Engineer: The target is the RNA-binding protein Hfq: MSNQASVQDEFLQALLKGKTPASVYLINGIRLSGQVASFDSYVVLLESPSGHQMVFKHAISTVMPSTGERAPRSLPNAEDNRARTSRA

The starting nanobody is: EVQLVESGGGLVQPGGSLRLSCAASGRISSPKVMAWYRQAPGKGRELVAGITRNGATVYADSVKGRFTISRDNAKNTLYLQMNSLRPEDTAVYYCVAARPKGPVIWFGSDLAYAYWGQGTLVTVSS

Here is the predicted structure of the unmutated complex.
Amino acid sequence: MSNQASVQDEFLQALLKGKTPASVYLINGIRLSGQVASFDSYVVLLESPSGHQMVFKHAISTVMPSTGERAPRSLPNAEDNRARTSRA
Amino acid sequence: EVQLVESGGGLVQPGGSLRLSCAASGRISSPKVMAWYRQAPGKGRELVAGITRNGATVYADSVKGRFTISRDNAKNTLYLQMNSLRPEDTAVYYCVAARPKGPVIWFGSDLAYAYWGQGTLVTVSS
Repeated sequence: MSNQASVQDEFLQALLKGKTPASVYLINGIRLSGQVASFDSYVVLLESPSGHQMVFKHAISTVMPSTGERAPRSLPNAEDNRARTSRA
Repeated sequence: EVQLVESGGGLVQPGGSLRLSCAASGRISSPKVMAWYRQAPGKGRELVAGITRNGATVYADSVKGRFTISRDNAKNTLYLQMNSLRPEDTAVYYCVAARPKGPVIWFGSDLAYAYWGQGTLVTVSS
């Protein structure tokens, strides 16, 4: 069960060709937004209005279109926008 | 211990071409990311183009279609072919080699954890 890189590359290629805005979720929970400008075996290069970013692929959890569905991450889980940082 | 030496700058008329070269020496061989930045008088430094060891590229919007970045990993050399030059391309051009320290590198007006060359001046003027 270790074929995530090739699935990511197919998706990255589609985003690159379509110039589609993307969200890149890192394993550490950080989300980056931008348009895929290029990528190789090790990195993804993103463009955004505020600049260009290089993201190492080994740190990427998920890539999706920015207008794409993120329900599995945001609906039933630990990240309710208030409950995760509730008063405590 | 790491030196980046740019060459190929000069005076050129609008619409002309130049090819910049950057030789990297010292203990950094085949950097994961190399880039060209530029700084026009009175302005901050900005990314022109970047390239990974495996050849993936990014370009500033202002140069897309006119500039081509390339690298020769065996020679540890970075190139920038600049075509259809415009007066707004006038700047000092810097070769940059990055040593990434985290999962993301931001190509802002500066590049963290990077070695910078001394720059080569490109002037585009009638």

Analyst: All structures and binding outcomes here are computer predictions, not measurements.

Engineer: Numbering each chain sequentially, what does T52N do in the binder's CDR2?

Analyst: T52 hydrogen-bonds to Hfq's D40. With asparagine, predicted binding is weaker, and the variant cannot be placed reliably. Threonine's branched shape may position that bond better.

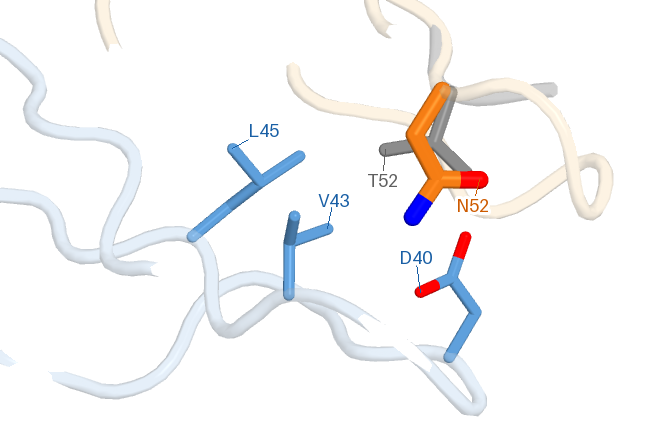
T52N laid onto the parent's pose, with the old side chain gray, the new one orange and Hfq's D40, V43 and L45 blue. Dashes in these pictures mark polar contacts in a single prediction; the description keeps to bonds found in a majority of the models.

Engineer: What about N54G/W106R?

Analyst: N54 in CDR2 rests on Hfq's Y42, and W106 in CDR3 on its S50 and Q53. Predicted affinity increases, so this becomes the parent sequence. G54 only grazes the target's D40, while R106 lies against Q53 and hydrogen-bonds to it. Arginine may suit that polar patch, but either mutation could be responsible.

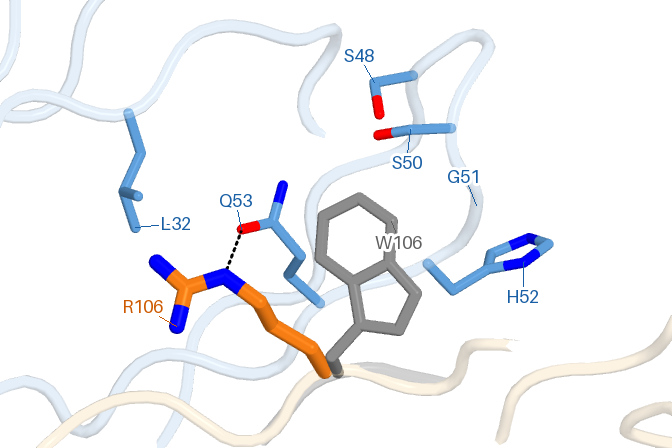
W106R beside Hfq's S50, H52 and Q53.

Engineer: How does Y59R/F107Y fare?

Analyst: Y59 in CDR2 brushes Hfq's H52. F107 in CDR3 pairs backbones with that histidine and packs against it and M54. The variant comes out far behind in the prediction, with no dependable pose. The added hydroxyl may fit poorly, though the arginine could also be at fault.

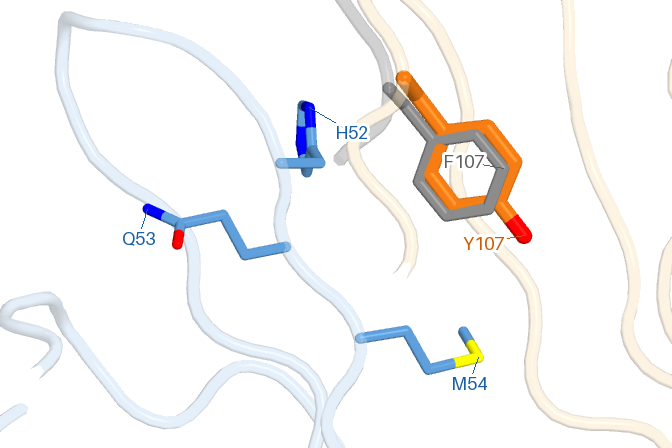
F107Y with Hfq's H52, Q53 and M54.

Engineer: And P100Y/I105T, both in CDR3?

Analyst: Both original residues touch Hfq's F56, and I105 also meets its M54 through side-chain packing and a backbone hydrogen bond. Predicted binding is much weaker, and the placement is uncertain. Losing either proline's rigidity or isoleucine's nonpolar bulk could explain it.

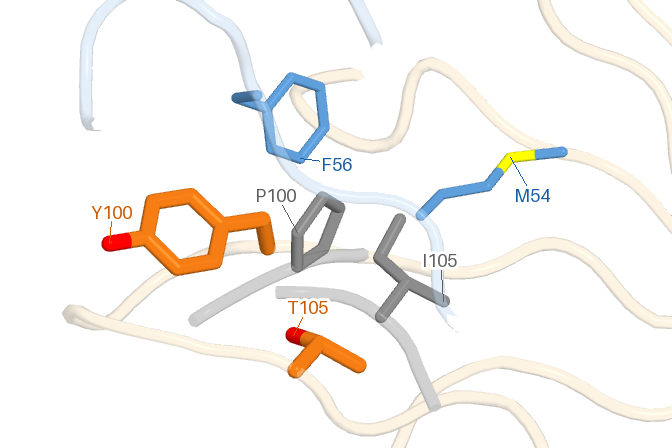
P100Y/I105T laid onto the parent's pose near Hfq's M54 and F56.

Engineer: What does F107Q do alone?

Analyst: It removes the ring lying against Hfq's H52 and M54. Predicted affinity decreases sharply, and no trustworthy pose emerges. Glutamine could make the same backbone bond, so the phenyl ring itself probably matters.

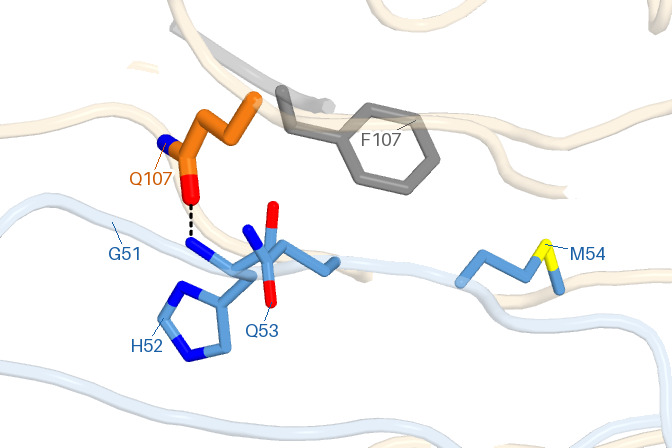
F107Q next to Hfq's H52, Q53 and M54.

Engineer: What happens with K32I/P103M?

Analyst: K32 in CDR1 touches Hfq's F56. P103 in CDR3 pairs backbones with that residue and contacts the target's L26 and A59. The modelled interface improves, and both mutations enter the parent sequence. I32 still touches F56, while M103 keeps the backbone bond and A59 contact and reaches Hfq's loop residues I27 and N28. Methionine's reach or a more hydrophobic neighbor for F56 may help, but the effects aren't separated.

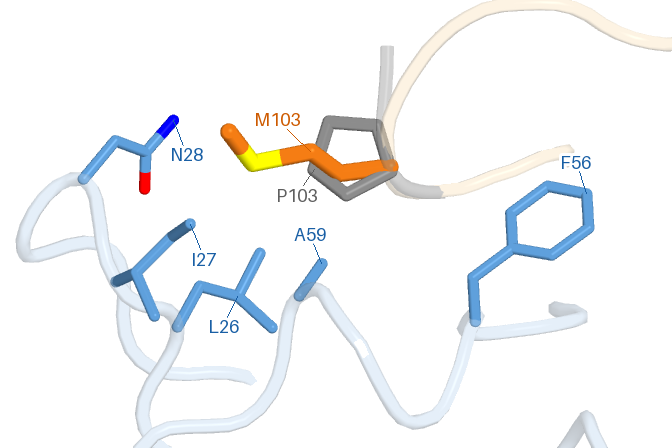
P103M among Hfq's L26, I27, N28, F56 and A59.

Engineer: How about G55V/V104T?

Analyst: G55 in CDR2 hardly reaches Hfq's D40, and V104 in CDR3 sits against its L32, Q53 and V55. This is expected to be a much weaker binder. The new valine makes a backbone hydrogen bond to D40, and T104 bonds to Q53 but leaves L32. The binder's T52 and A56 both lose Hfq's L45, suggesting that CDR2 is displaced.

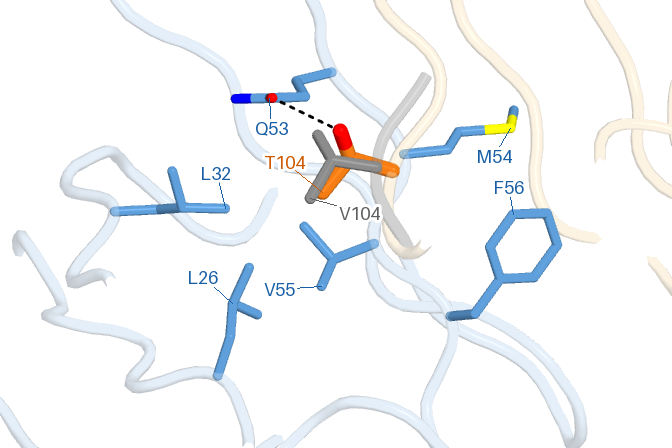
V104T near Hfq's L32, Q53 and V55.

Engineer: What comes of G102K/F107N?

Analyst: G102 in CDR3 skims Hfq's F56 and H58, while F107 lies along its H52, Q53 and M54. Predicted binding is far weaker, with no reliable pose. As with F107Q, losing the ring may be enough, so lysine's share is unknown.

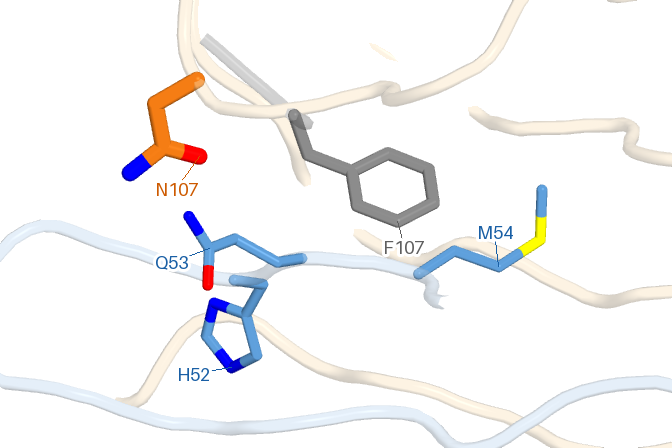
F107N laid onto the parent's pose beside Hfq's H52, Q53 and M54.

Engineer: And M103L?

Analyst: M103 touches Hfq's I27, N28 and A59. Leucine comes out far behind in the prediction. It keeps the backbone bond to the target's F56 and trades I27 for L26. A flexible, unbranched chain may fit this loop better, though the contacts hardly explain so large a drop.

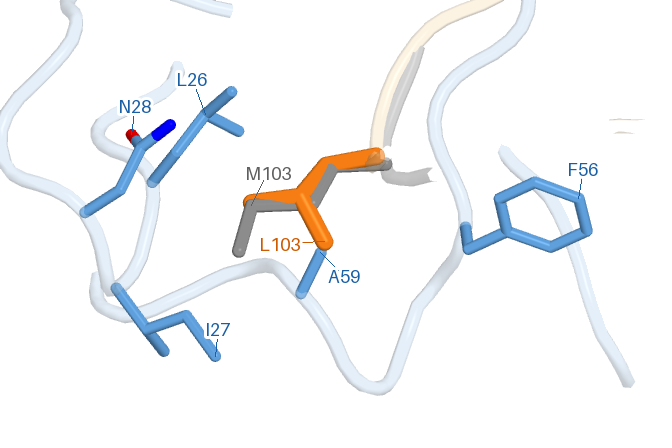
M103L with Hfq's L26, I27, N28 and A59.

Engineer: What does G102W give?

Analyst: The glycine makes only glancing contact with Hfq's F56 and H58. Predicted affinity decreases steeply, and the variant has no convincing placement. Both replacements here are large, so the loop may need glycine's small size or backbone freedom.

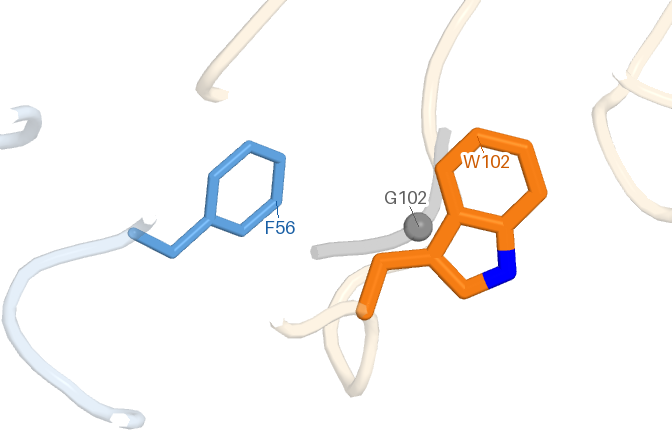
G102W beside Hfq's F56.

Engineer: How does I105F do?

Analyst: I105 pairs backbones with Hfq's M54 and packs against it. The variant is expected to be a stronger binder and becomes the parent sequence. F105 keeps both interactions. The binder's I32 gains contact with M54 as F107 loses it, and V104 leaves Hfq's Q53. The larger ring plausibly covers the methionine better.

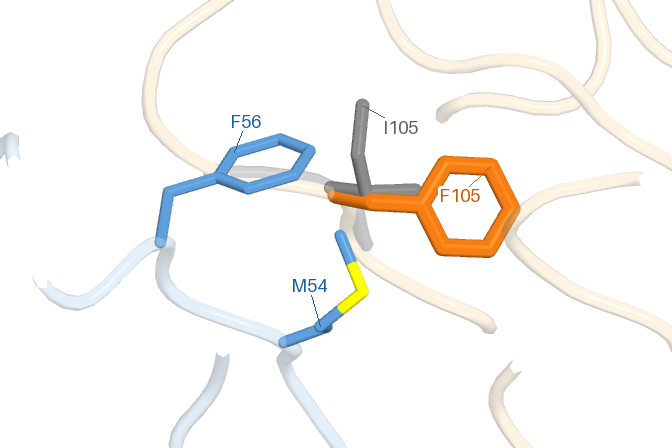
I105F next to Hfq's M54 and F56.

Engineer: What about A56L/V58L in CDR2?

Analyst: A56 nestles against Hfq's S38, F39, D40 and L45, and V58 against its L45 and H52. The modelled interface deteriorates badly. Neither leucine reaches L45, and the binder's T57 loses its backbone bond to S38. Extra bulk may push CDR2 away from the target's strands.

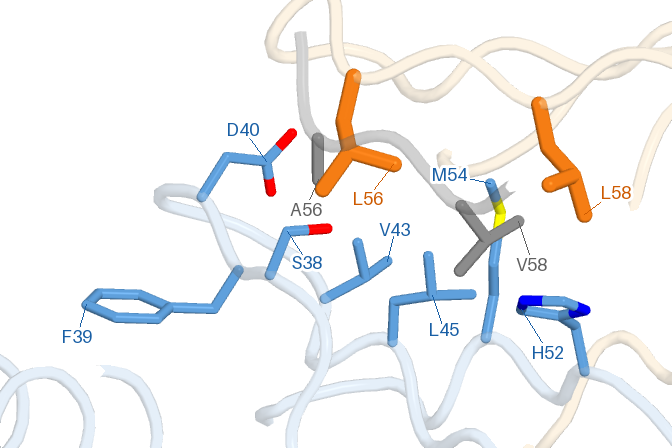
A56L/V58L with Hfq's S38, D40, L45 and H52.

Engineer: And T57P/F105S?

Analyst: T57 has that backbone bond to Hfq's S38, and F105 covers its M54. Predicted binding is much weaker. Both positions keep their backbone bonds, but neither S105 nor the binder's I32 packs against M54. Uncovering the methionine is a likely cost, although proline may contribute.

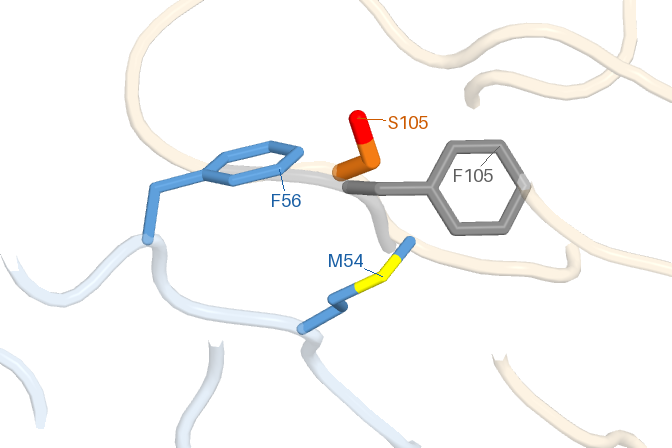
F105S near Hfq's M54 and F56.

Engineer: What happens with A56L/T57R?

Analyst: A56 touches Hfq's S38, F39, D40 and L45, with T57 bonded to S38. This pair falls far behind in the prediction. L56 keeps alanine's partners, but R57 loses the bond and only brushes L45. The binder's I32, L47 and T52 also lose contacts. Both variants containing L56 suggest crowding, though neither isolates it.

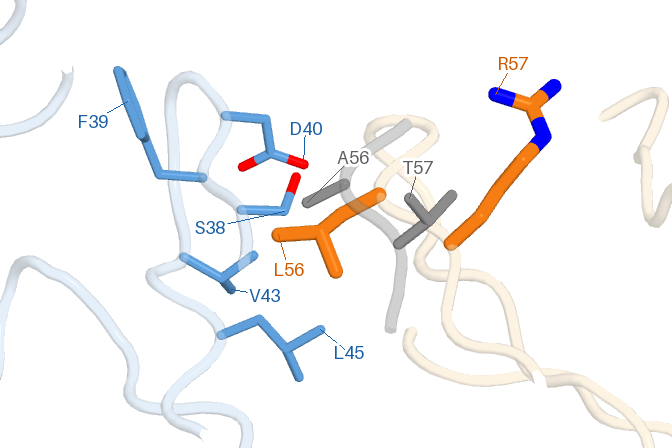
A56L/T57R beside Hfq's S38, F39, D40 and L45.

Engineer: How does A56S/V58I compare?

Analyst: It replaces the same alanine, plus the valine against Hfq's L45 and H52. Predicted affinity decreases. S56 adds a hydrogen bond to the target's D40, and I58 additionally reaches its A37 and E47, so the contacts don't explain the loss.

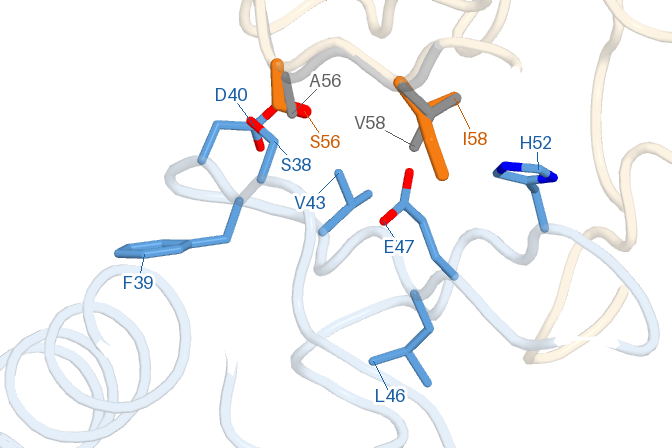
A56S/V58I with Hfq's S38, D40, E47 and H52.

Engineer: What about V104T by itself?

Analyst: V104 now touches Hfq's L32 and V55. Predicted binding is essentially unchanged, and the parent sequence keeps valine. The similarly shaped threonine retains V55 but loses L32. This points to G55V as the likelier problem in G55V/V104T, though the parent sequence differs.

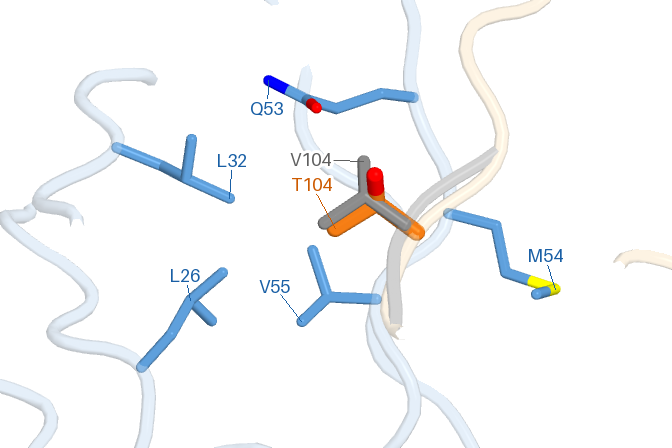
V104T among Hfq's L32, Q53 and V55.

Engineer: And F105H?

Analyst: F105 lies on Hfq's M54 and bonds to its backbone. The histidine variant is expected to be a weaker binder. Both interactions persist, so the cost may come from putting a smaller, more polar ring against methionine.

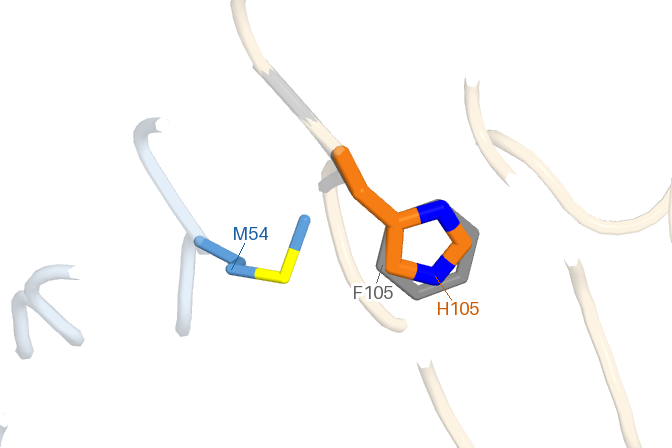
F105H beside Hfq's M54.

Engineer: What does Y59N/F105I do?

Analyst: Y59 now makes a backbone hydrogen bond to Hfq's H52, and F105 rests on its M54. The modelled interface deteriorates greatly. The new residues keep those interactions, but the binder's I32 loses Hfq's M54, and T52 loses its L45. Undoing I105F probably accounts for some of the drop, while asparagine's part is unresolved.

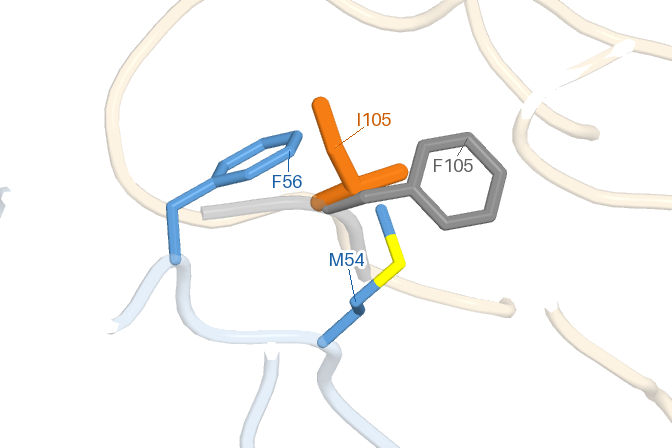
F105I with Hfq's M54 and F56.

Engineer: Which design ranks highest overall?

Analyst: The one carrying K32I/N54G/P103M/I105F/W106R, which comes out far ahead of the start in the prediction and has a confidently modelled interface: EVQLVESGGGLVQPGGSLRLSCAASGRISSPIVMAWYRQAPGKGRELVAGITRGGATVYADSVKGRFTISRDNAKNTLYLQMNSLRPEDTAVYYCVAARPKGMVFRFGSDLAYAYWGQGTLVTVSS

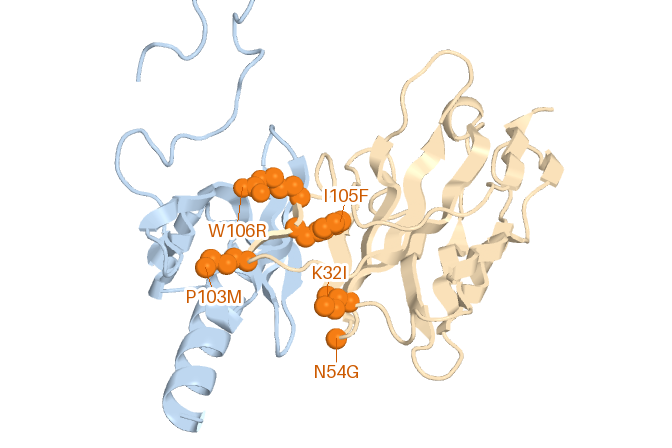
The whole complex, with Hfq pale blue, the binder pale orange and side chains that differ from the start as orange spheres.

Engineer: What does this target want from a binder?

Analyst: The predictions favor a CDR3 that runs along Hfq's strand, with binder positions 103, 105 and 107 bonding to the backbones of its F56, M54 and H52. They prefer flexible methionine at 103 and nonpolar phenylalanine rings at 105 and 107, while 104 accepts valine or threonine. The binder's I32 and P100 add hydrophobic cover over Hfq's M54 and F56, and R106 lies against its Q53, though none of these is assessed alone.

In CDR2, they favor threonine at 52 bonding to Hfq's D40, with compact A56 and V58 against its L45. They argue against polar replacements at binder positions 105 and 107, leucine at 103 and bulk at 102, and, less certainly, against larger residues at 55 and 56.